Side-chain swaps in a minibinder against 3-oxoacyl-ACP reductase

The binder covers a surface of loops and neighbouring helices on 3-oxoacyl-[acyl-carrier protein] reductase from Micrococcales. This surface mixes charged, polar and nonpolar side chains with exposed backbone. Nothing here has been assayed: every structure and every effect on binding is a model's prediction.

Target sequence: MNDPPRSTVVVSGAGTGIGRAAALRLAASGRHVTLVGRRLGPLQEVAAHDPASFLVVDADVSTPDGARRVAGAVREAGLGCAGVVASAGGNAPAASDDSLEAIRDHWHAGFDLNVMTAVLLVEALRPALEADGGRVVLLSSVAALRGSRTGSYGASKAALHAWMFDLAAQLGRFGGTANVVAPGFVPGTEFWAGVSDEVVQNRIAQTLVGRVGTAEEIGGIIAWLLGPDAGWVTAQIISANGGMVLGR

Starting binder, 64 residues: RISYTAEDVNPDSPEELMNYLSLVKRRRERGEADEGNQEVWREVLGTDSEDAFDRLQDAFDREQ

In silico complex, binder last:
């Protein structure tokens, strides 16, 4: 009878990489986390670390139905929403040829993967975020700060920055915050294992710290932004790239 | 202010790399790949092999 209603932090892209690291770090700090991703298996593996700390929702948040499914699951579990970590994103398939149609399709796919996933998730959870003074962390990239050499990725990630300024103003009325974290080179996937050592070393050489970043380092920053000491940090683009991009 | 327009300072995402390599592959198939195209291919893959491209494409597709 005396247990207060619980709030969750919703983490998209939670089955792998930075999202996984953030989810595990938040749970280790005593927070409840809702794990969101398209593939159930990786989410269940994360939840197994501490099943009582997690709610699992397999959903495609690039679609309105997927975002509604997440908000519905949180509500049905009787949970408030203390935060959203929009870490879902992806790499659009290469344009099939040089036609304007193929270029358009590639760019649309990039925006769906990297922009719509964040927008739809946050907006579906907006009432719960406002009620709880909830906080939002959006995952961008150093590519948003200096471009990606080809394709839509950098532009898609950059689109989150302007929206974050508006979101921060909106959530601030309810005591919440919104920030972007823009990581540098954080490898650790099968894809990067197939890329030459020269490419990896060239990226390391661009850092001041002389090494790649880890998903755990980014996850720690995200967890800190959602913690008790970060209530004055809002509307910020926080670069975490080992010095690859210098501050302003 | 440090410039980030040089090739070595632009961090490559999987999407960025596959987009560029796919372009180079199409140009190679048409006999139109220039020296710059082939240099980037070798830099990224460490080899001229199309099998290396296929393996990388497979890894990319599995992450979707």
């Amino acid at each position: 009878m005396n247990d207060p209603p619980r709030s969750t932090v919703v983490v998209s892209g939670a089955g792998t990489g930075i999202g996984r690291a953030a989810a595990l770090r938040l749970a280790a700090s005593g927070r409840h986390v809702t794990l969101v991703g398209r593939r159930l298996g990786p989410l269940q593996e994360v939840a197994a670390h501490d099943p009582a700390s997690f709610l699992v929702v397999d959903a495609d948040v690039s679609t309105p139905d997927g975002a509604r499914r997440v908000a519905g699951a949180v509500r049905e579990a009787g949970l408030g929403c203390a935060g959203v970590v929009a870490s879902a994103g992806g790499n659009a398939p290469a344009a099939s040829d040089d036609s304007l149609e193929a270029i358009r399709d590639h760019w649309h796919a990039g925006f769906d993967l990297n922009v719509m996933t964040a927008v739809l998730l946050v907006e579906a959870l907006r009432p719960a975020l406002e009620a709880d003074g909830g906080r939002v962390v959006l995952l961008s990239s150093v590519a948003a700060l200096r471009g990606s050499r080809t394709g839509s990725y950098g532009a898609s990630k950059a689109a989150l920055h302007a929206w974050m300024f508006d979101l921060a103003a909106q959530l601030g009325r309810f005591g919440g915050t919104a920030n972007v974290v823009a990581p540098g080179f954080v490898p650790g996937t099968e894809f990067w294992a197939g890329v030459s050592d020269e490419v990896v070393q060239n990226r390391i050489a661009q850092t001041l710290v002389g090494r790649v970043g880890t998903a755990e380092e980014i996850g720690g920053i995200i967890a800190w932004l959602l913690g008790p000491d970060a209530g004055w940090v809002t509307a910020q683009i926080i670069s975490a790239n080992g010095g690859m991009v210098l501050g302003r | 202010r440090i410039s980030y327009t040089a090739e070595d300072v632009n961090p490559d995402s999987p999407e960025e790399l596959m987009n560029y390599l796919s372009l180079v592959k199409r140009r190679r198939e048409r006999g139109e790949a220039d020296e710059g195209n082939q240099e980037v291919w070798r830099e990224v893959l460490g080899t001229d092999s199309e099998d290396a491209f296929d393996r990388l494409q497979d890894a990319f597709d599995r992450e979707q």

Each candidate is built on the current lead, initially the starting binder, and compared with it. Swaps always refer to the binder, and target residues are marked as such.

1. Problem: What change in predicted affinity results from N37E? Solution: Predicted affinity holds steady. Position 37, in helix 3, has no lasting contact with the target as either asparagine or glutamate, so the added charge has no evident partner. The starting binder remains the lead.

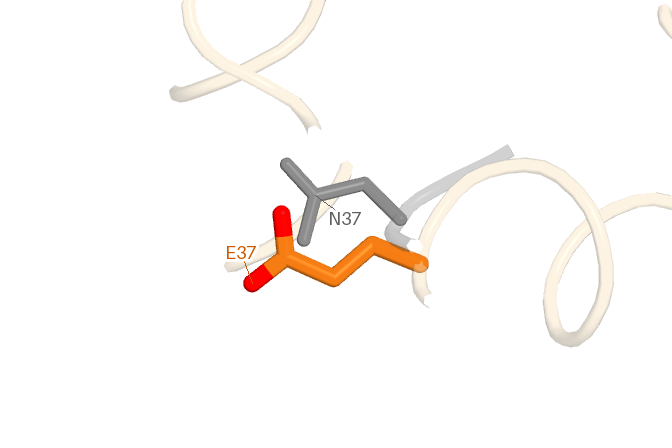
N37E, with the old side chain gray and the new one orange; target residues, blue in these close-ups, are too distant to appear. Here and below, any dashes link polar atoms that lie close in one sampled model; the description keeps to bonds found in a majority of the models.

2. Problem: Does P11L+D12M+E43Y affect how the binder binds the target? Solution: It seems to: predicted binding improves. L11, ending helix 1, lies against target S148 and R149, where proline only grazed target R203. M12, in the following loop, meets target T150 and makes a backbone hydrogen bond to target R203. In helix 3, Y43 rests on target E198 and V199, removing a like-charge pairing with E198. Added nonpolar contact and less repulsion plausibly help, but the binder also shifts, and no single swap can take the credit. This becomes the current lead.

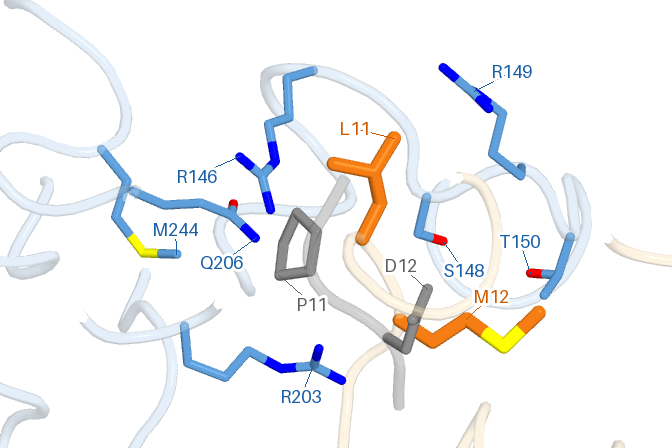
P11L and D12M beside target S148, R149, T150 and R203.

3. Problem: Is the E16Y variant worse at binding than the current lead? Solution: Yes, it is predicted to be worse. E16, in helix 2, hydrogen-bonds to target S148 and T150. Tyrosine lies against target N91, A94 and T150 but loses those bonds, suggesting that a carboxylate suits these hydroxyl groups better than a ring does. E16 stays.

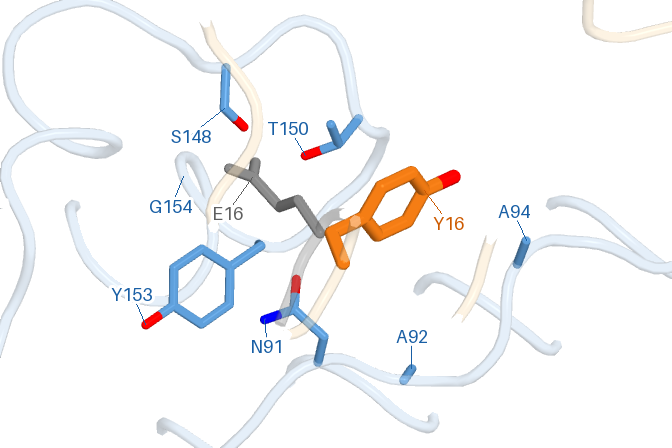
E16Y among target N91, A94, S148, T150 and Y153.

4. Problem: Does L23A render the binder less effective at binding the target? Solution: No, it is modelled as about equally effective. L23, in helix 2, only brushes target A94 and A95, and alanine still brushes A94, so there is apparently little to lose. The lead keeps L23.

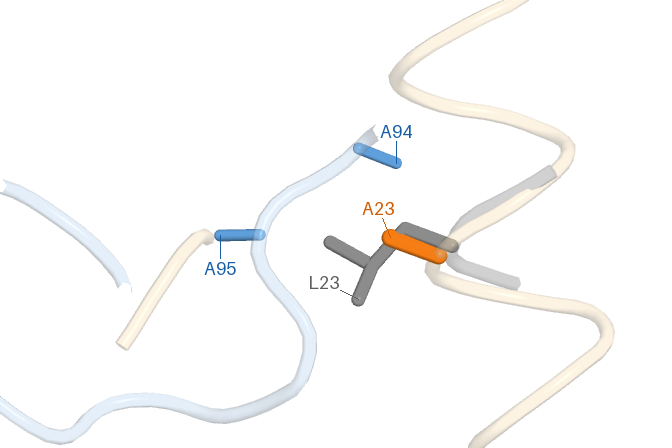
L23A near target A94 and A95.

5. Problem: Should I prioritize N37E, now on the current lead, when choosing which binders to make? Solution: Yes, predicted binding rises. Position 37 still makes no lasting contact with the target, and the same swap was neutral in the starting binder. The contacts do not explain the gain. E37 is carried forward in the new lead.

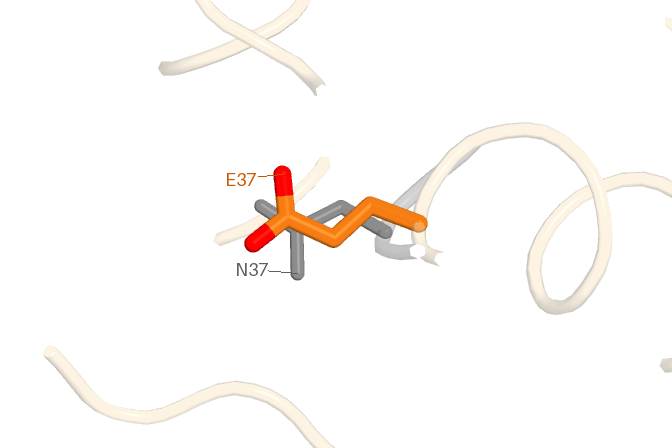
N37E, with no target residue near enough to draw.

6. Problem: How does R62I alter the way the binder recognises the target? Solution: Predicted recognition is essentially unchanged. R62, in helix 4, forms a salt bridge with target E190, whereas isoleucine merely skims target T16. The bridge therefore seems dispensable, as can happen when water competes for both charges. The lead retains R62.

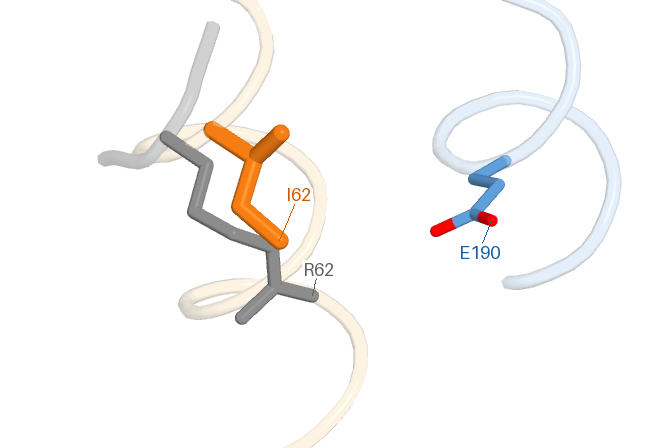
R62I beside target E190.

7. Problem: What happens to predicted affinity with N19Q? Solution: It stays about level. N19, in helix 2, touches target N91 and P93 and hydrogen-bonds to the backbone of target A92. The longer glutamine makes only glancing contacts, while binder F60 gains contact with target N91, perhaps compensating. The swap is not kept.

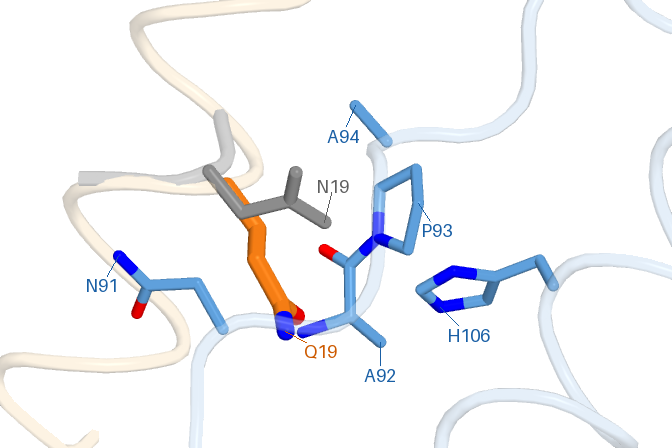
N19Q along target N91, A92, P93 and A94.

8. Problem: Does N10Q affect binding to the target? Solution: It seems to: modelled binding weakens. In helix 1, both residues make backbone hydrogen bonds to target R203 and Q206, and glutamine adds a bond to target N202. However, binder L11 loses contact with target S148, and binder S13 with target Y153. The longer side chain may unsettle its neighbours, so an extra hydrogen bond need not be a net gain. N10 stays.

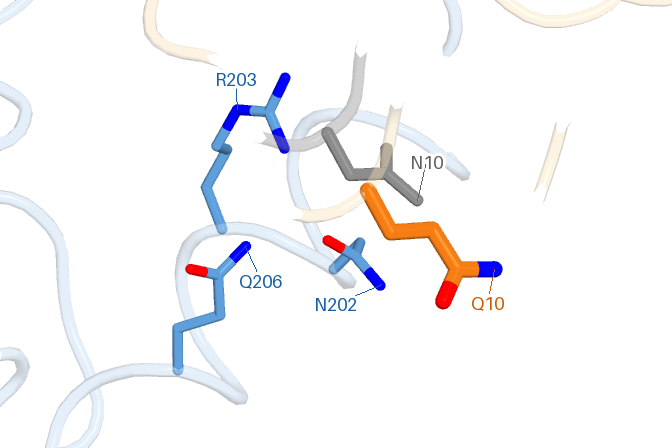
N10Q beside target N202, R203 and Q206.

9. Problem: Is E7D+M12Y+P14R worse at binding than the current lead? Solution: Yes, far worse in the prediction. Shortening E7 in helix 1 breaks its salt bridge with target R149. Y12 keeps methionine's contacts and adds target R149. R14 replaces a rigid loop proline with a flexible, charged chain against target F191 and W192. The lost bridge and the changed loop are both suspects, but their effects cannot be separated. The lead stands.

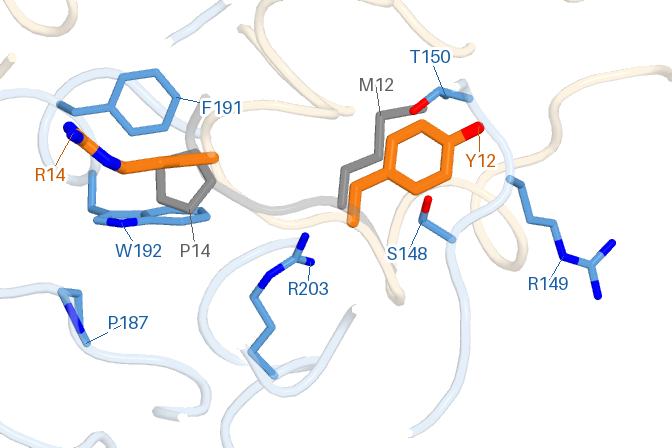
M12Y and P14R among target R149, T150, F191, W192 and R203.

10. Problem: Does L11D make the binder less effective? Solution: Yes, predicted binding is much weaker. Aspartate gains a salt bridge with target R149 but gives up leucine's close fit against target S148 and R149. Binder Y4 and M12 also lose contact with target T150. This site appears to value nonpolar bulk above a complementary charge. L11 stays.

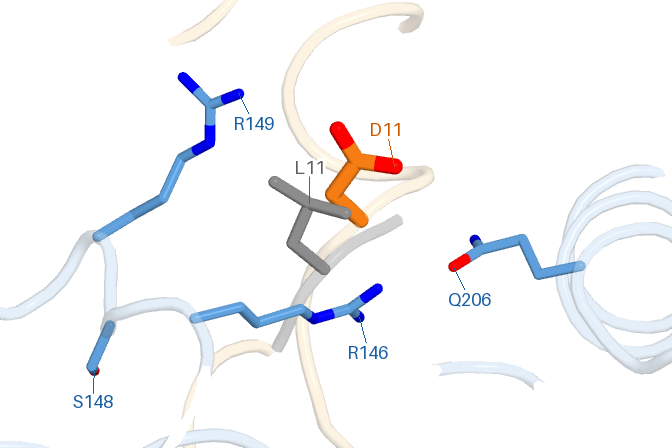
L11D beside target R146, S148 and R149.

11. Problem: Should I prioritize M12D+S22N+Y43A? Solution: No, predicted binding falls steeply. D12 trades methionine's contacts with target T150 and R203 for contact with target V142 and a salt bridge with target R146. A43 keeps the backbone bond to target S196 but no longer covers target E198 and V199. N22, in helix 2, just reaches target A94, and the binder shifts. Losing two large side chains is a plausible cause, though neither loss is isolated. None is kept.

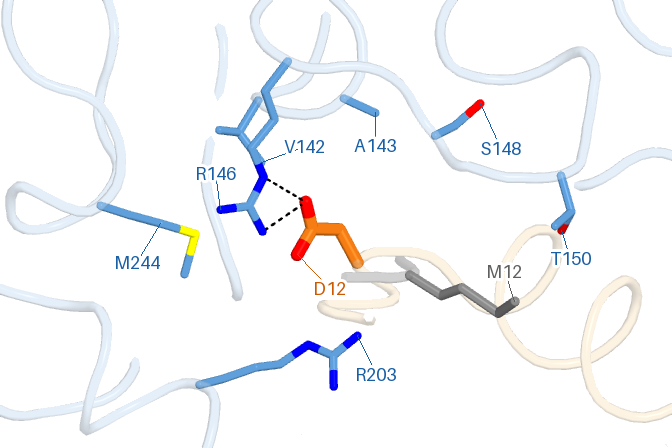
M12D among target V142, R146, T150 and R203.

12. Problem: How does L11W alter recognition of the target? Solution: Computed recognition is about the same. Tryptophan preserves leucine's contacts with target S148 and R149 and extends to target R146 and G147. This fits a preference for nonpolar bulk, with no evident reward for going beyond leucine. The lead is unchanged.

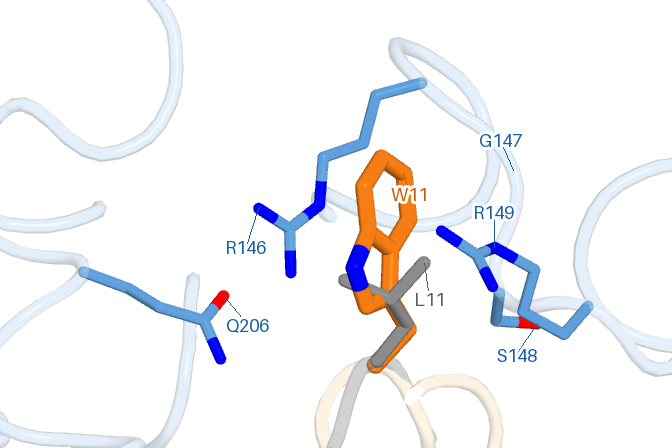
L11W along target R146, G147, S148 and R149.

13. Problem: What change in predicted affinity follows E63Y? Solution: Predicted affinity rises. E63, in helix 4, hydrogen-bonds to the backbone of target G188 and E190 but sits near E190's like charge. Tyrosine settles against target G17, V186 and P187, keeps the backbone bond to target T16 and adds one to G17. Replacing repulsion with a ring on an uncharged surface probably outweighs the lost bonds. This becomes the current lead.

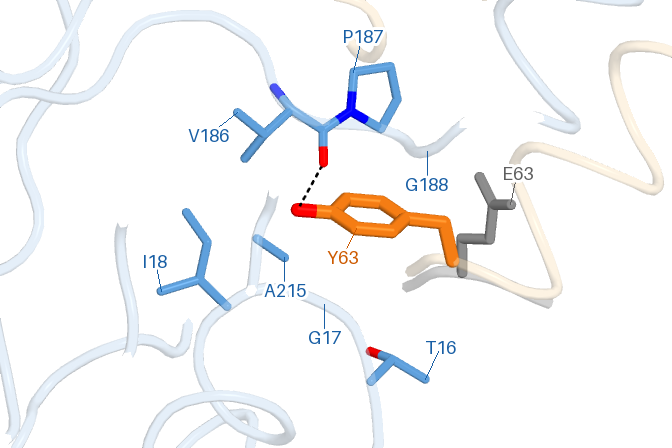
Position 63, swapped E63Y, among target T16, G17, V186 and P187.

14. Problem: Does E15D affect how the binder binds? Solution: It doesn't appear to in the model. E15, in helix 2, has only faint contact with target N91 and Y153. Aspartate nestles against target G90 and N91 and hydrogen-bonds to the N91 backbone, but binder L23 loses target A94, so the changes may cancel. E15 stays.

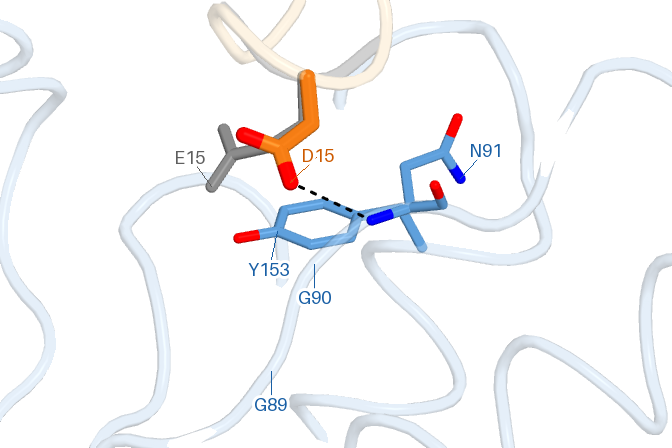
E15D near target G90, N91 and Y153.

15. Problem: Is Q64N worse at binding than the current lead? Solution: No, the predictions are comparable. The binder's terminal residue exchanges a backbone hydrogen bond to target T16 for a bond to the backbone of target P187, apparently an even trade. The lead keeps Q64.

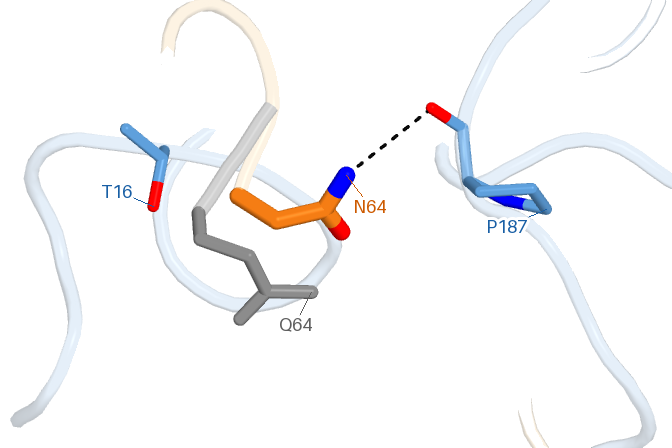
Q64N near target T16 and P187.

16. Problem: Does L11N+P14F+A59N render the binder less effective? Solution: Yes, far less effective by prediction. N11 hydrogen-bonds to target R146 but loses leucine's close contact with target R146 and R149. F14 gains target W192 and loses target F185, while in helix 4, N59 meets target F191 instead of E190. A small polar residue at 11 echoes L11D, but removing the proline or enlarging A59 could also be responsible. The lead stands.

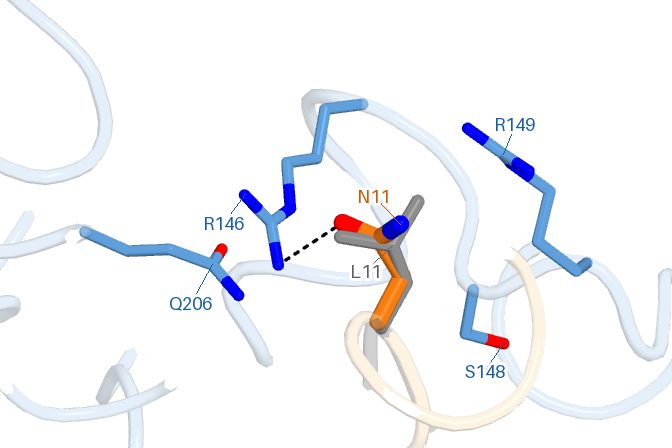
L11N beside target R146, S148 and R149.

17. Problem: Should I prioritize E16Y+V44H+R62T? Solution: No, predicted binding drops sharply. Y16 again forfeits the hydrogen bonds to target S148 and T150. H44, in helix 3, keeps the backbone bond to target S196 and adds contact with target V195, while T62 loses the bridge to target E190. E16Y is unfavorable alone on an earlier lead and probably contributes, but the other swaps' shares are unknown. None is kept.

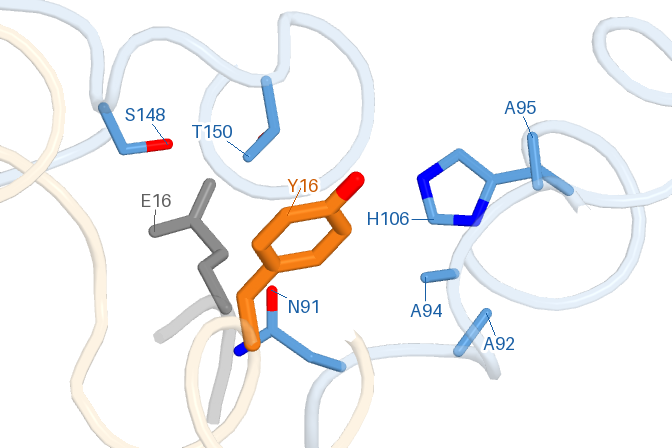
E16Y among target N91, A94, H106, S148 and T150.

The best design overall is candidate 13, carrying P11L+D12M+N37E+E43Y+E63Y. Its predicted binding is far better than the starting binder's, and its interface is modelled with confidence.

Final sequence: RISYTAEDVNLMSPEELMNYLSLVKRRRERGEADEGEQEVWRYVLGTDSEDAFDRLQDAFDRYQ

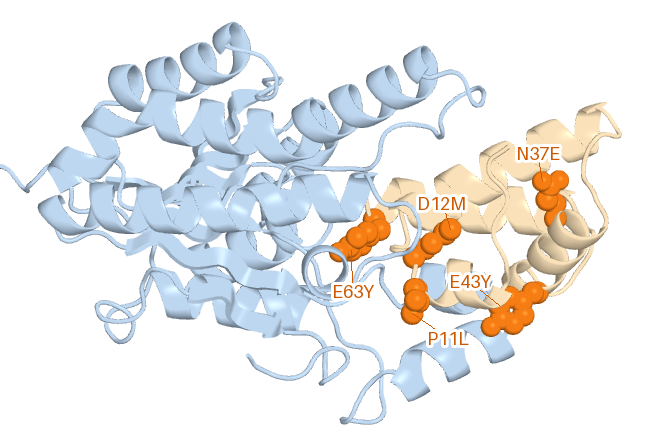
The final complex, with the target pale blue, the binder pale orange and side chains differing from the start as orange spheres.

What does this target want from a binder? Along target R146 to T150, the predictions favor a sizeable nonpolar side chain at binder position 11, leucine or tryptophan, and glutamate at 16 to hydrogen-bond with the target's hydroxyls. They favor asparagine over glutamine at 10, beside target N202, R203 and Q206, and tyrosine over glutamate at 63, against target G17, V186 and P187.

M12, Y43, the salt-bridging E7 and the loop's P14 are worth keeping, although their support comes only from combined swaps. Binder M18, L56 and F60 join P14 around target F191 but are untested, and the predicted benefit of E37 is unexplained. Positions 15, 19, 23, 62 and 64 each tolerate the single swap tried.

The predictions argue against a small polar residue at 11 and tyrosine at 16, and suggest keeping acidic side chains away from target E190 and E198. A new salt bridge or hydrogen bond is not favored here when it costs a close fit nearby.